# Editing an antibody Fv against a DUF4258 domain-containing protein

The target was a DUF4258 domain-containing protein from Chloroflexota.

Target sequence: MPYRVSNHAREEAQRRGIPMELIQQVMASPGQIVAAHRGRNAYQSKVEIDGALYLVRIIVELGDPTSIITVYRTSKIEKYWSSDE

Starting Fv, numbered sequentially along each chain: VH: DVQLQESGPSLVKPSQTLSLTCSVTGDSIRRQVWSWIRKFPGNRLEYMGYVATNGITDYNPSLKSRISITRDTSKNQYYLDLNSVTTEDTATYYCANPNLSYWGQGTLVTVSA VL: DIVLTQSPATLSVTPGNSVSLSCRASQSVYSLLHWYQQKSHESPRLLIKYAKTLASGIPSRFSGSGSGTDFTLSINSVETEDFGMYFCQQAASSPPTFGGGTKLEIK

Structure prediction before any mutation:
Amino acid sequence: MPYRVSNHAREEAQRRGIPMELIQQVMASPGQIVAAHRGRNAYQSKVEIDGALYLVRIIVELGDPTSIITVYRTSKIEKYWSSDE
Amino acid sequence: DVQLQESGPSLVKPSQTLSLTCSVTGDSIRRQVWSWIRKFPGNRLEYMGYVATNGITDYNPSLKSRISITRDTSKNQYYLDLNSVTTEDTATYYCANPNLSYWGQGTLVTVSA
Amino acid sequence: DIVLTQSPATLSVTPGNSVSLSCRASQSVYSLLHWYQQKSHESPRLLIKYAKTLASGIPSRFSGSGSGTDFTLSINSVETEDFGMYFCQQAASSPPTFGGGTKLEIK
Repeated sequence: MPYRVSNHAREEAQRRGIPMELIQQVMASPGQIVAAHRGRNAYQSKVEIDGALYLVRIIVELGDPTSIITVYRTSKIEKYWSSDE
Repeated sequence: DVQLQESGPSLVKPSQTLSLTCSVTGDSIRRQVWSWIRKFPGNRLEYMGYVATNGITDYNPSLKSRISITRDTSKNQYYLDLNSVTTEDTATYYCANPNLSYWGQGTLVTVSA
Repeated sequence: DIVLTQSPATLSVTPGNSVSLSCRASQSVYSLLHWYQQKSHESPRLLIKYAKTLASGIPSRFSGSGSGTDFTLSINSVETEDFGMYFCQQAASSPPTFGGGTKLEIK
């Protein structure tokens, strides 16, 4: 799926130390896609960074092309990752 | 203890639609990304695509005009429909979880007149 | 699509010897390359994730190395249960793609 990285998302990735390859990894093979605010979706995967497990979340507006709005990583995996409701 | 099981016909005639079901147990399909992969005679593997929440899909461009992957969360099942098949679609079809860590046992589908 | 070229196509080995299997990508996949084993009449089994990380339950005689375009799966002291097909798979670009496989067989 083709996508565009917004200027804001690019800046947030740099500020949060999220390399572009991590964004590419999650977008190519997301672990989950869940609803986010404002009709957006979060493409997310569990990723090990320096021996610790994080959830990388990519906030996406679907379109033609799809736009990446922002990205972040969080250790609060259980808050966002669930097999059940 | 996630388990995946493919089901459907083993023989399909050319020009028909190949339809398969993947039944998932041990986890809910609601949030996860669920994939179809096929293995041709001669051991070549092809990723076909996935379905995710709200019916979001991503298909291999080589199949985009013929493929549909759908799901039914109430049955904890997801489905493959491949239209207008030819003998070249003869393959073993696998369903798989996110990150391709768990695969079903596979089902051989032969396309023959 | 990113093309993965595996070599050799067939590798004959006497149990107890060590082997290395090659996977080369047509463009950089960074470290986003996985290795699978598939024995006769079985489904693929994940061996190595992210080029170097051993998957859960996989014996330590398996190891992976490489980044960018050149990757290697190594099996130290091959055991009889290791014979079968080995595939690499990239996860850097959609669609994910697989190599053509290496058949590991008894010499």

All structures and effects described here are predictions from a structural model and have not been verified by experiment.

## Heavy Tyr50 to Glu and light Leu32 to Lys

The first mutant placed charges at heavy Tyr50, which lay in CDR-H2 against target Pro30 and Ile33, and at light Leu32, which met target Gln25 from CDR-L1. The pair was predicted to diminish binding sharply, and no reliable pose emerged. Charge probably suited the nonpolar Pro30 and Ile33 poorly, although the effects of the two edits could not be separated.

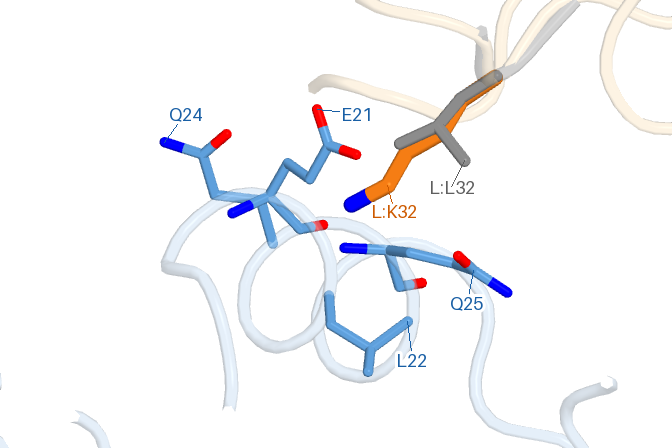
Light Leu32 to Lys, overlaid on the incumbent's pose, with the old side chain gray, the new one orange and target Glu21, Leu22, Gln24 and Gln25 blue. Dashes in these pictures mark polar contacts in a single prediction; only those that persist from model to model count as bonds in the text.

## Light Leu32 to Ile

Light Leu32, resting on target Gln25, was exchanged for its isomer. Predicted binding was essentially unchanged, so the starting design remained the incumbent. Isoleucine kept the Gln25 contact and also reached target Glu21, suggesting that either aliphatic shape fitted this helix.

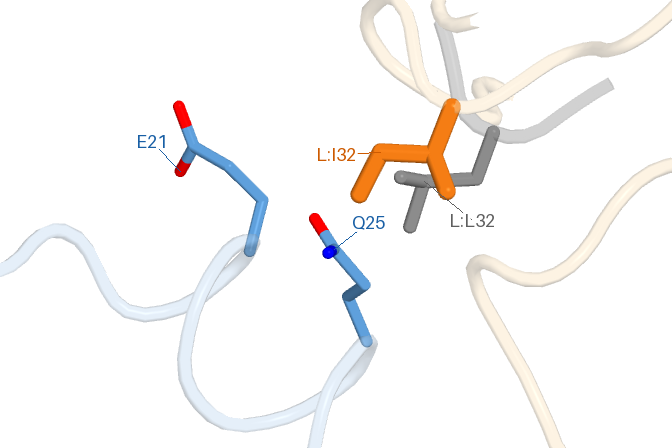
Light Leu32 to Ile beside target Glu21 and Gln25.

## Heavy Arg31 to Tyr

Heavy Arg31 in CDR-H1 touched target Gln32, Val34 and Ser82, and shared a backbone hydrogen bond with Ile33. Tyrosine left modelled binding about the same and was not kept. It contacted Gln32, Ser82 and Ser83 without that bond, so ring packing may have offset the loss.

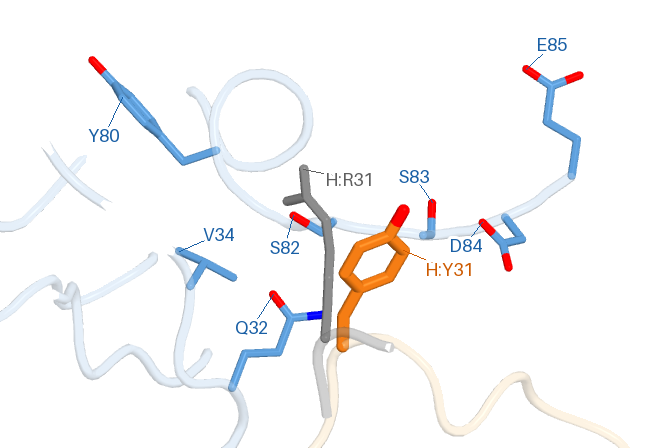
Heavy Arg31 to Tyr among target Gln32, Val34, Ser82 and Ser83.

## Light Pro96 to Glu

Light Pro96 in CDR-L3 only grazed target Ala28. Glutamate here was predicted to diminish binding greatly. The complex could not be placed with confidence, possibly because a carboxylate beside alanine would lose water without gaining a charged partner.

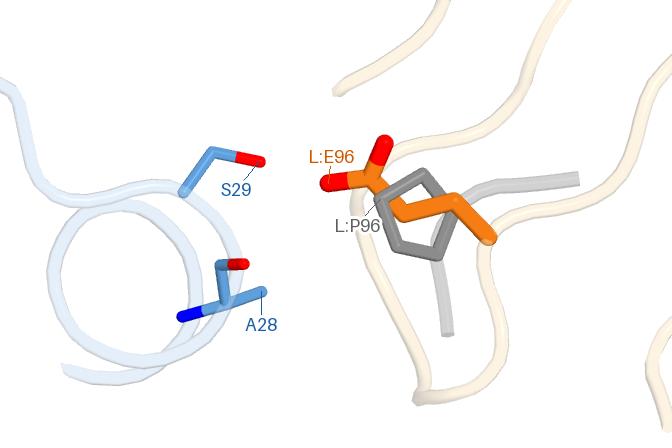
Light Pro96 to Glu, overlaid on the incumbent's pose near target Ala28 and Ser29.

## Heavy Pro98 to Tyr and light Tyr30 to His

This mutant altered heavy Pro98, which sat against target Gly31 in CDR-H3's part of the interface, and light Tyr30 of CDR-L1, which leaned on target Glu21. Predicted binding diminished steeply, leaving no dependable pose. A large ring may have crowded the close approach to Gly31, but the histidine could also have contributed.

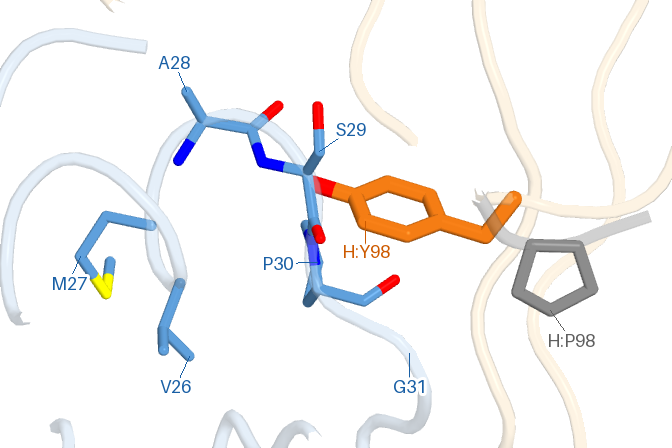
Heavy Pro98 to Tyr, overlaid on the incumbent's pose beside target Val26 through Gly31.

## Heavy Asp27 to Leu and heavy Arg31 to Phe

Two charged CDR-H1 residues became hydrophobic: heavy Asp27, which had no lasting target contact, and heavy Arg31, which engaged target Gln32 through Val34 and Ser82. Computed binding held level, and neither edit was retained.

Leucine stayed clear of the target, while phenylalanine lay along target Ser82, Ser83 and Asp84. Heavy Asn99 gained a hydrogen bond to the backbone of target Pro30, but heavy Val33 lost its hold on target Gly31 and Ile33. These changes may have cancelled out.

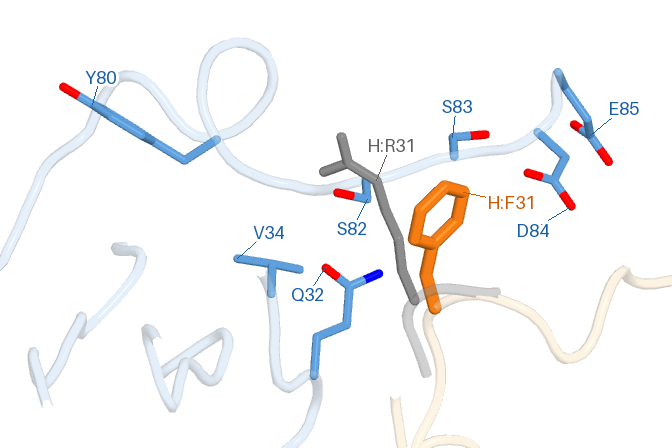
Heavy Arg31 to Phe with target Gln32, Val34 and Ser82 through Glu85.

## Heavy Val33 to Gln

Heavy Val33 in CDR-H1 nestled against target Pro30 through Ile33, its backbone hydrogen-bonded to that of Gly31. Replacing it with glutamine was predicted to diminish binding severely. No trustworthy pose remained, and a longer, polar side chain plausibly could not fit where the backbones met.

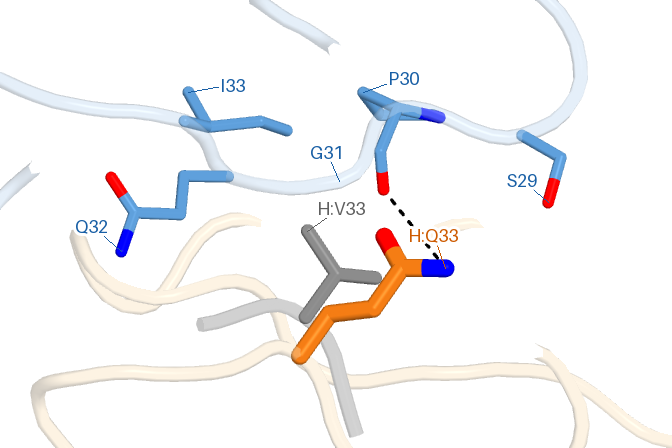
Heavy Val33 to Gln beside target Ser29 through Ile33.

## Heavy Tyr50 to Arg

Heavy Tyr50, whose ring covered target Pro30 and Ile33, was next changed alone. Arginine greatly diminished predicted binding and left the pose uncertain. Together with the earlier glutamate mutant, this suggested that the nonpolar patch preferred an aromatic ring to a charge of either sign.

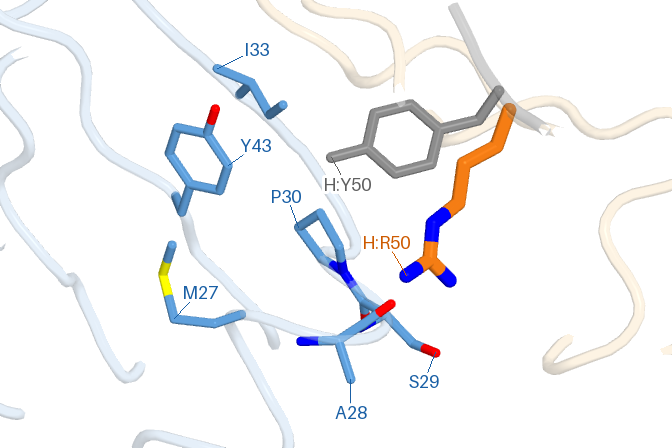
Heavy Tyr50 to Arg, overlaid on the incumbent's pose near target Pro30, Ile33 and Tyr43.

## Heavy Val33 to Tyr and heavy Thr53 to Phe

Aromatic rings replaced heavy Val33, beside target Pro30 through Ile33, and heavy Thr53 of CDR-H2, which also touched Ile33. The mutant was predicted to diminish binding by a wide margin and gave no well-defined complex. Added bulk around Ile33 was a likely cause, though either ring or both could have been responsible.

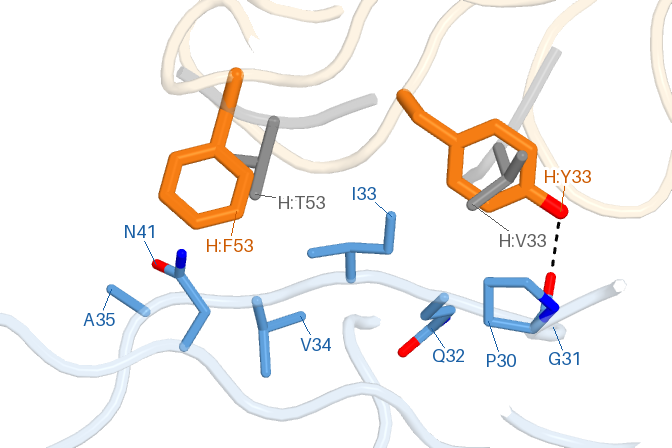
Heavy Val33 to Tyr and heavy Thr53 to Phe around target Pro30 through Ala35 and Asn41.

## Heavy Arg30 to Pro

Heavy Arg30 in CDR-H1 made no persistent contact with the target. Proline was predicted to boost binding strongly, and this mutant became the incumbent.

Proline formed no stable contact either, but nearby interactions changed. The backbone of heavy Arg31 gained a hydrogen bond to target Gln32, and heavy Asn54 bonded to target Asn41 and the Ile33 backbone, while heavy Val33 lost its packing against target Gly31. Because proline restricts backbone rotation, it may have held the loop in a shape that suited the target's strand.

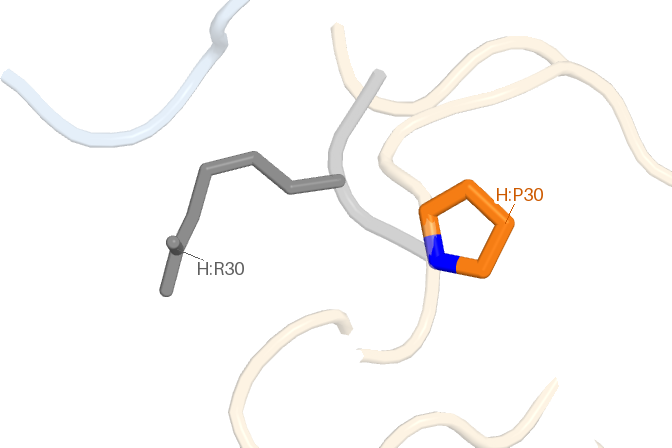
Heavy Arg30 to Pro, with the earlier binder overlaid on the new pose and no target residue near enough to draw.

## Heavy Ala52 to Gly and light Tyr30 to Lys

With heavy Pro30 carried forward, edits fell on heavy Ala52 of CDR-H2, touching target Ile33, and light Tyr30, touching target Glu21. Together they were predicted to diminish binding.

Glycine scarcely reached Ile33, and lysine lay against Glu21 without a salt bridge. The hydrogen bond to the Ile33 backbone passed from heavy Asn54 to heavy Thr53, amid other shifts in packing. Losing the alanine methyl, the tyrosine ring or both probably loosened the fit.

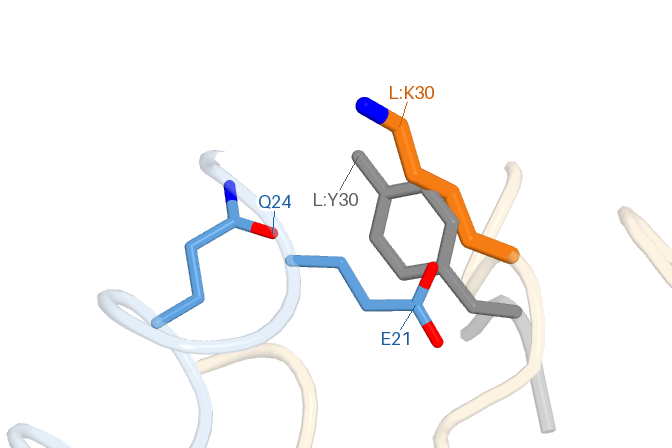
Light Tyr30 to Lys beside target Glu21 and Gln24.

## Heavy Asp58 to Leu

In the incumbent, heavy Asp58 of CDR-H2 touched target Met1 and hydrogen-bonded to its backbone. Leucine diminished predicted binding. It preserved the packing, but its side chain could not accept a hydrogen bond, which likely explained the cost.

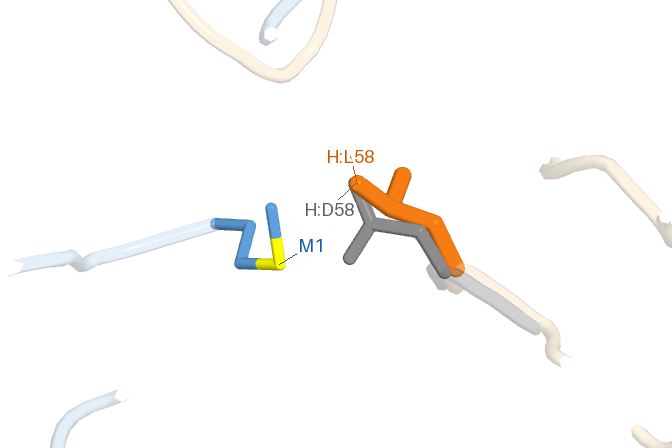
Heavy Asp58 to Leu next to target Met1.

## Heavy Arg31 to Gln

Heavy Arg31 now bonded through its backbone to target Gln32, and both touched target Ser83 and bonded to its backbone. Glutamine was predicted to diminish binding. It exchanged those interactions for packing with target Ser82 and Glu85 and a bond to the Asp84 backbone, while heavy Pro98 lost a backbone bond to target Ser29. The new contacts with the target's tail apparently did not repay these losses.

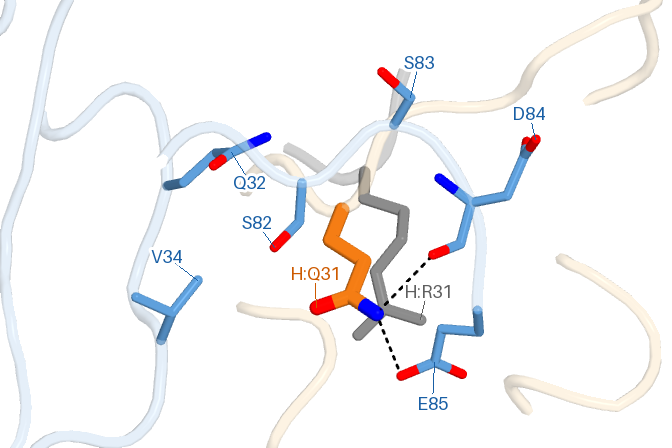
Heavy Arg31 to Gln among target Gln32, Val34 and Ser82 through Glu85.

## Heavy Asn99 to Gln and light Tyr30 to Phe

This mutant lengthened heavy Asn99 of CDR-H3, which brushed target Ser29, and removed the hydroxyl from light Tyr30, beside target Glu21. The combination was predicted to boost binding, and both edits entered the incumbent.

Glutamine still only skimmed Ser29, whereas phenylalanine contacted target Gln24 as well as Glu21. Heavy Ile29 gained a backbone bond to target Asp84, and heavy Pro98 lost its bond to Ser29. Broader ring packing along the helix may have helped, but neither edit was tested alone.

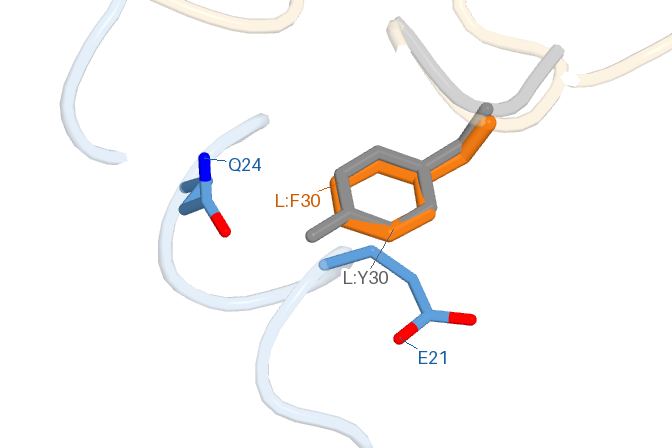
Light Tyr30 to Phe beside target Glu21 and Gln24.

## Light Pro96 to Leu

Light Pro96 made only glancing contact with target Ala28 and Ser29. Leucine boosted predicted binding and was carried forward. It settled against Ala28, while the bond from heavy Pro98 to Ser29 returned and that from heavy Ile29 to target Asp84 disappeared. A small nonpolar space beside Ala28 would explain why leucine helped where glutamate had not.

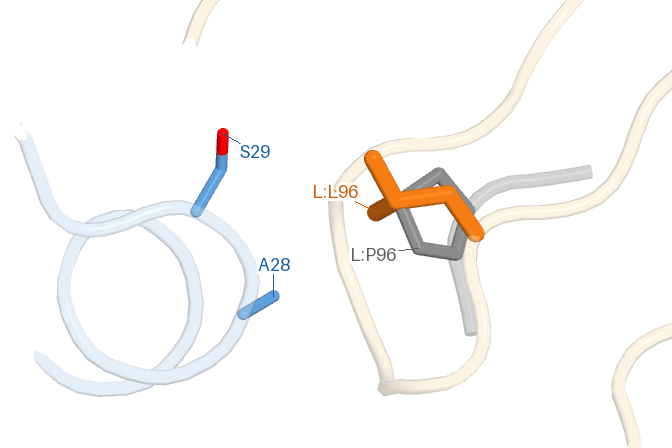
Light Pro96 to Leu near target Ala28 and Ser29.

## Heavy Val33 to Tyr

Heavy Val33, still touching target Ile33 and bonded backbone to backbone with target Gly31, was changed to tyrosine alone. The edit was predicted to diminish binding drastically.

Tyrosine contacted target Pro30 and Ile33 and bonded to the Pro30 backbone, but the Gly31 bond vanished. Heavy Arg31 also lost its bonds to target Gln32 and Ser82 and its packing with Ser83. The ring probably pushed CDR-H1 off the strand, consistent with the earlier enlargements at this position.

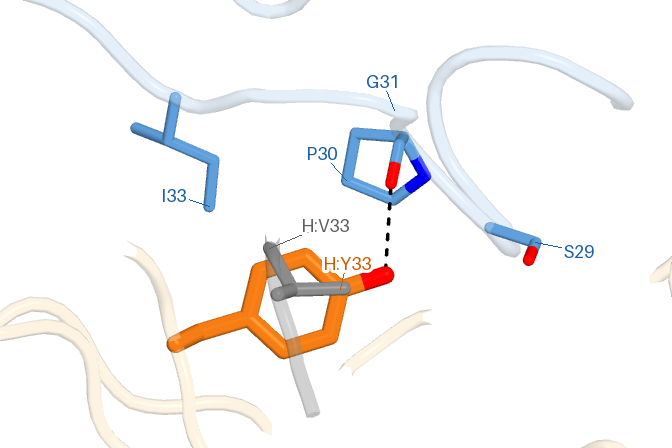
Heavy Val33 to Tyr with target Ser29, Pro30, Gly31 and Ile33.

## Heavy Arg30 to Pro and Asn99 to Gln with light Tyr30 to Phe and Pro96 to Leu

The best design combined these four edits, which together were predicted to boost binding greatly over the start. Its interface was modelled with confidence.

Final Fv: VH: DVQLQESGPSLVKPSQTLSLTCSVTGDSIPRQVWSWIRKFPGNRLEYMGYVATNGITDYNPSLKSRISITRDTSKNQYYLDLNSVTTEDTATYYCANPQLSYWGQGTLVTVSA VL: DIVLTQSPATLSVTPGNSVSLSCRASQSVFSLLHWYQQKSHESPRLLIKYAKTLASGIPSRFSGSGSGTDFTLSINSVETEDFGMYFCQQAASSPLTFGGGTKLEIK

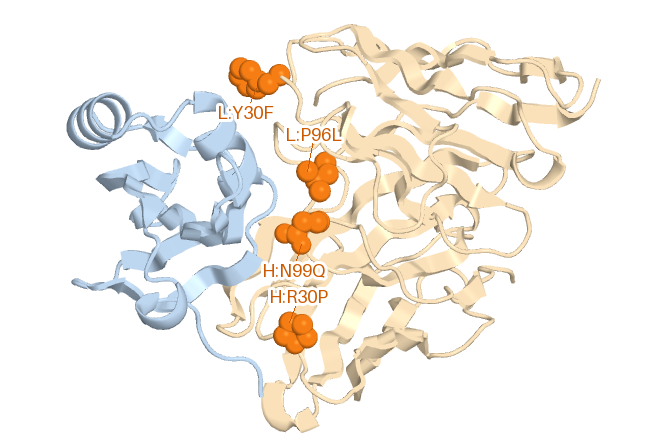
The whole final complex, with the target pale blue, the binder pale orange and side chains that differ from the start as orange spheres.

The predictions favored a close fit around target Pro30 through Ile33. This rested on a compact valine at heavy 33 and an aromatic ring at heavy 50, supported by packing from heavy Ala52, Ile56 and Pro98 and a hydrogen bond from heavy Asn54. Proline was preferred at heavy 30, apparently for loop shape. Heavy 58 favored a hydrogen-bond acceptor for target Met1, and heavy 31 favored arginine over glutamine, although it tolerated aromatic rings in the starting design.

Along the target helix, the predictions favored nonpolar side chains: leucine or isoleucine at light 32, leucine at light 96 and, less certainly, phenylalanine at light 30. They argued against enlarging heavy Val33, placing a charge at heavy 50 or putting a carboxylate at light 96.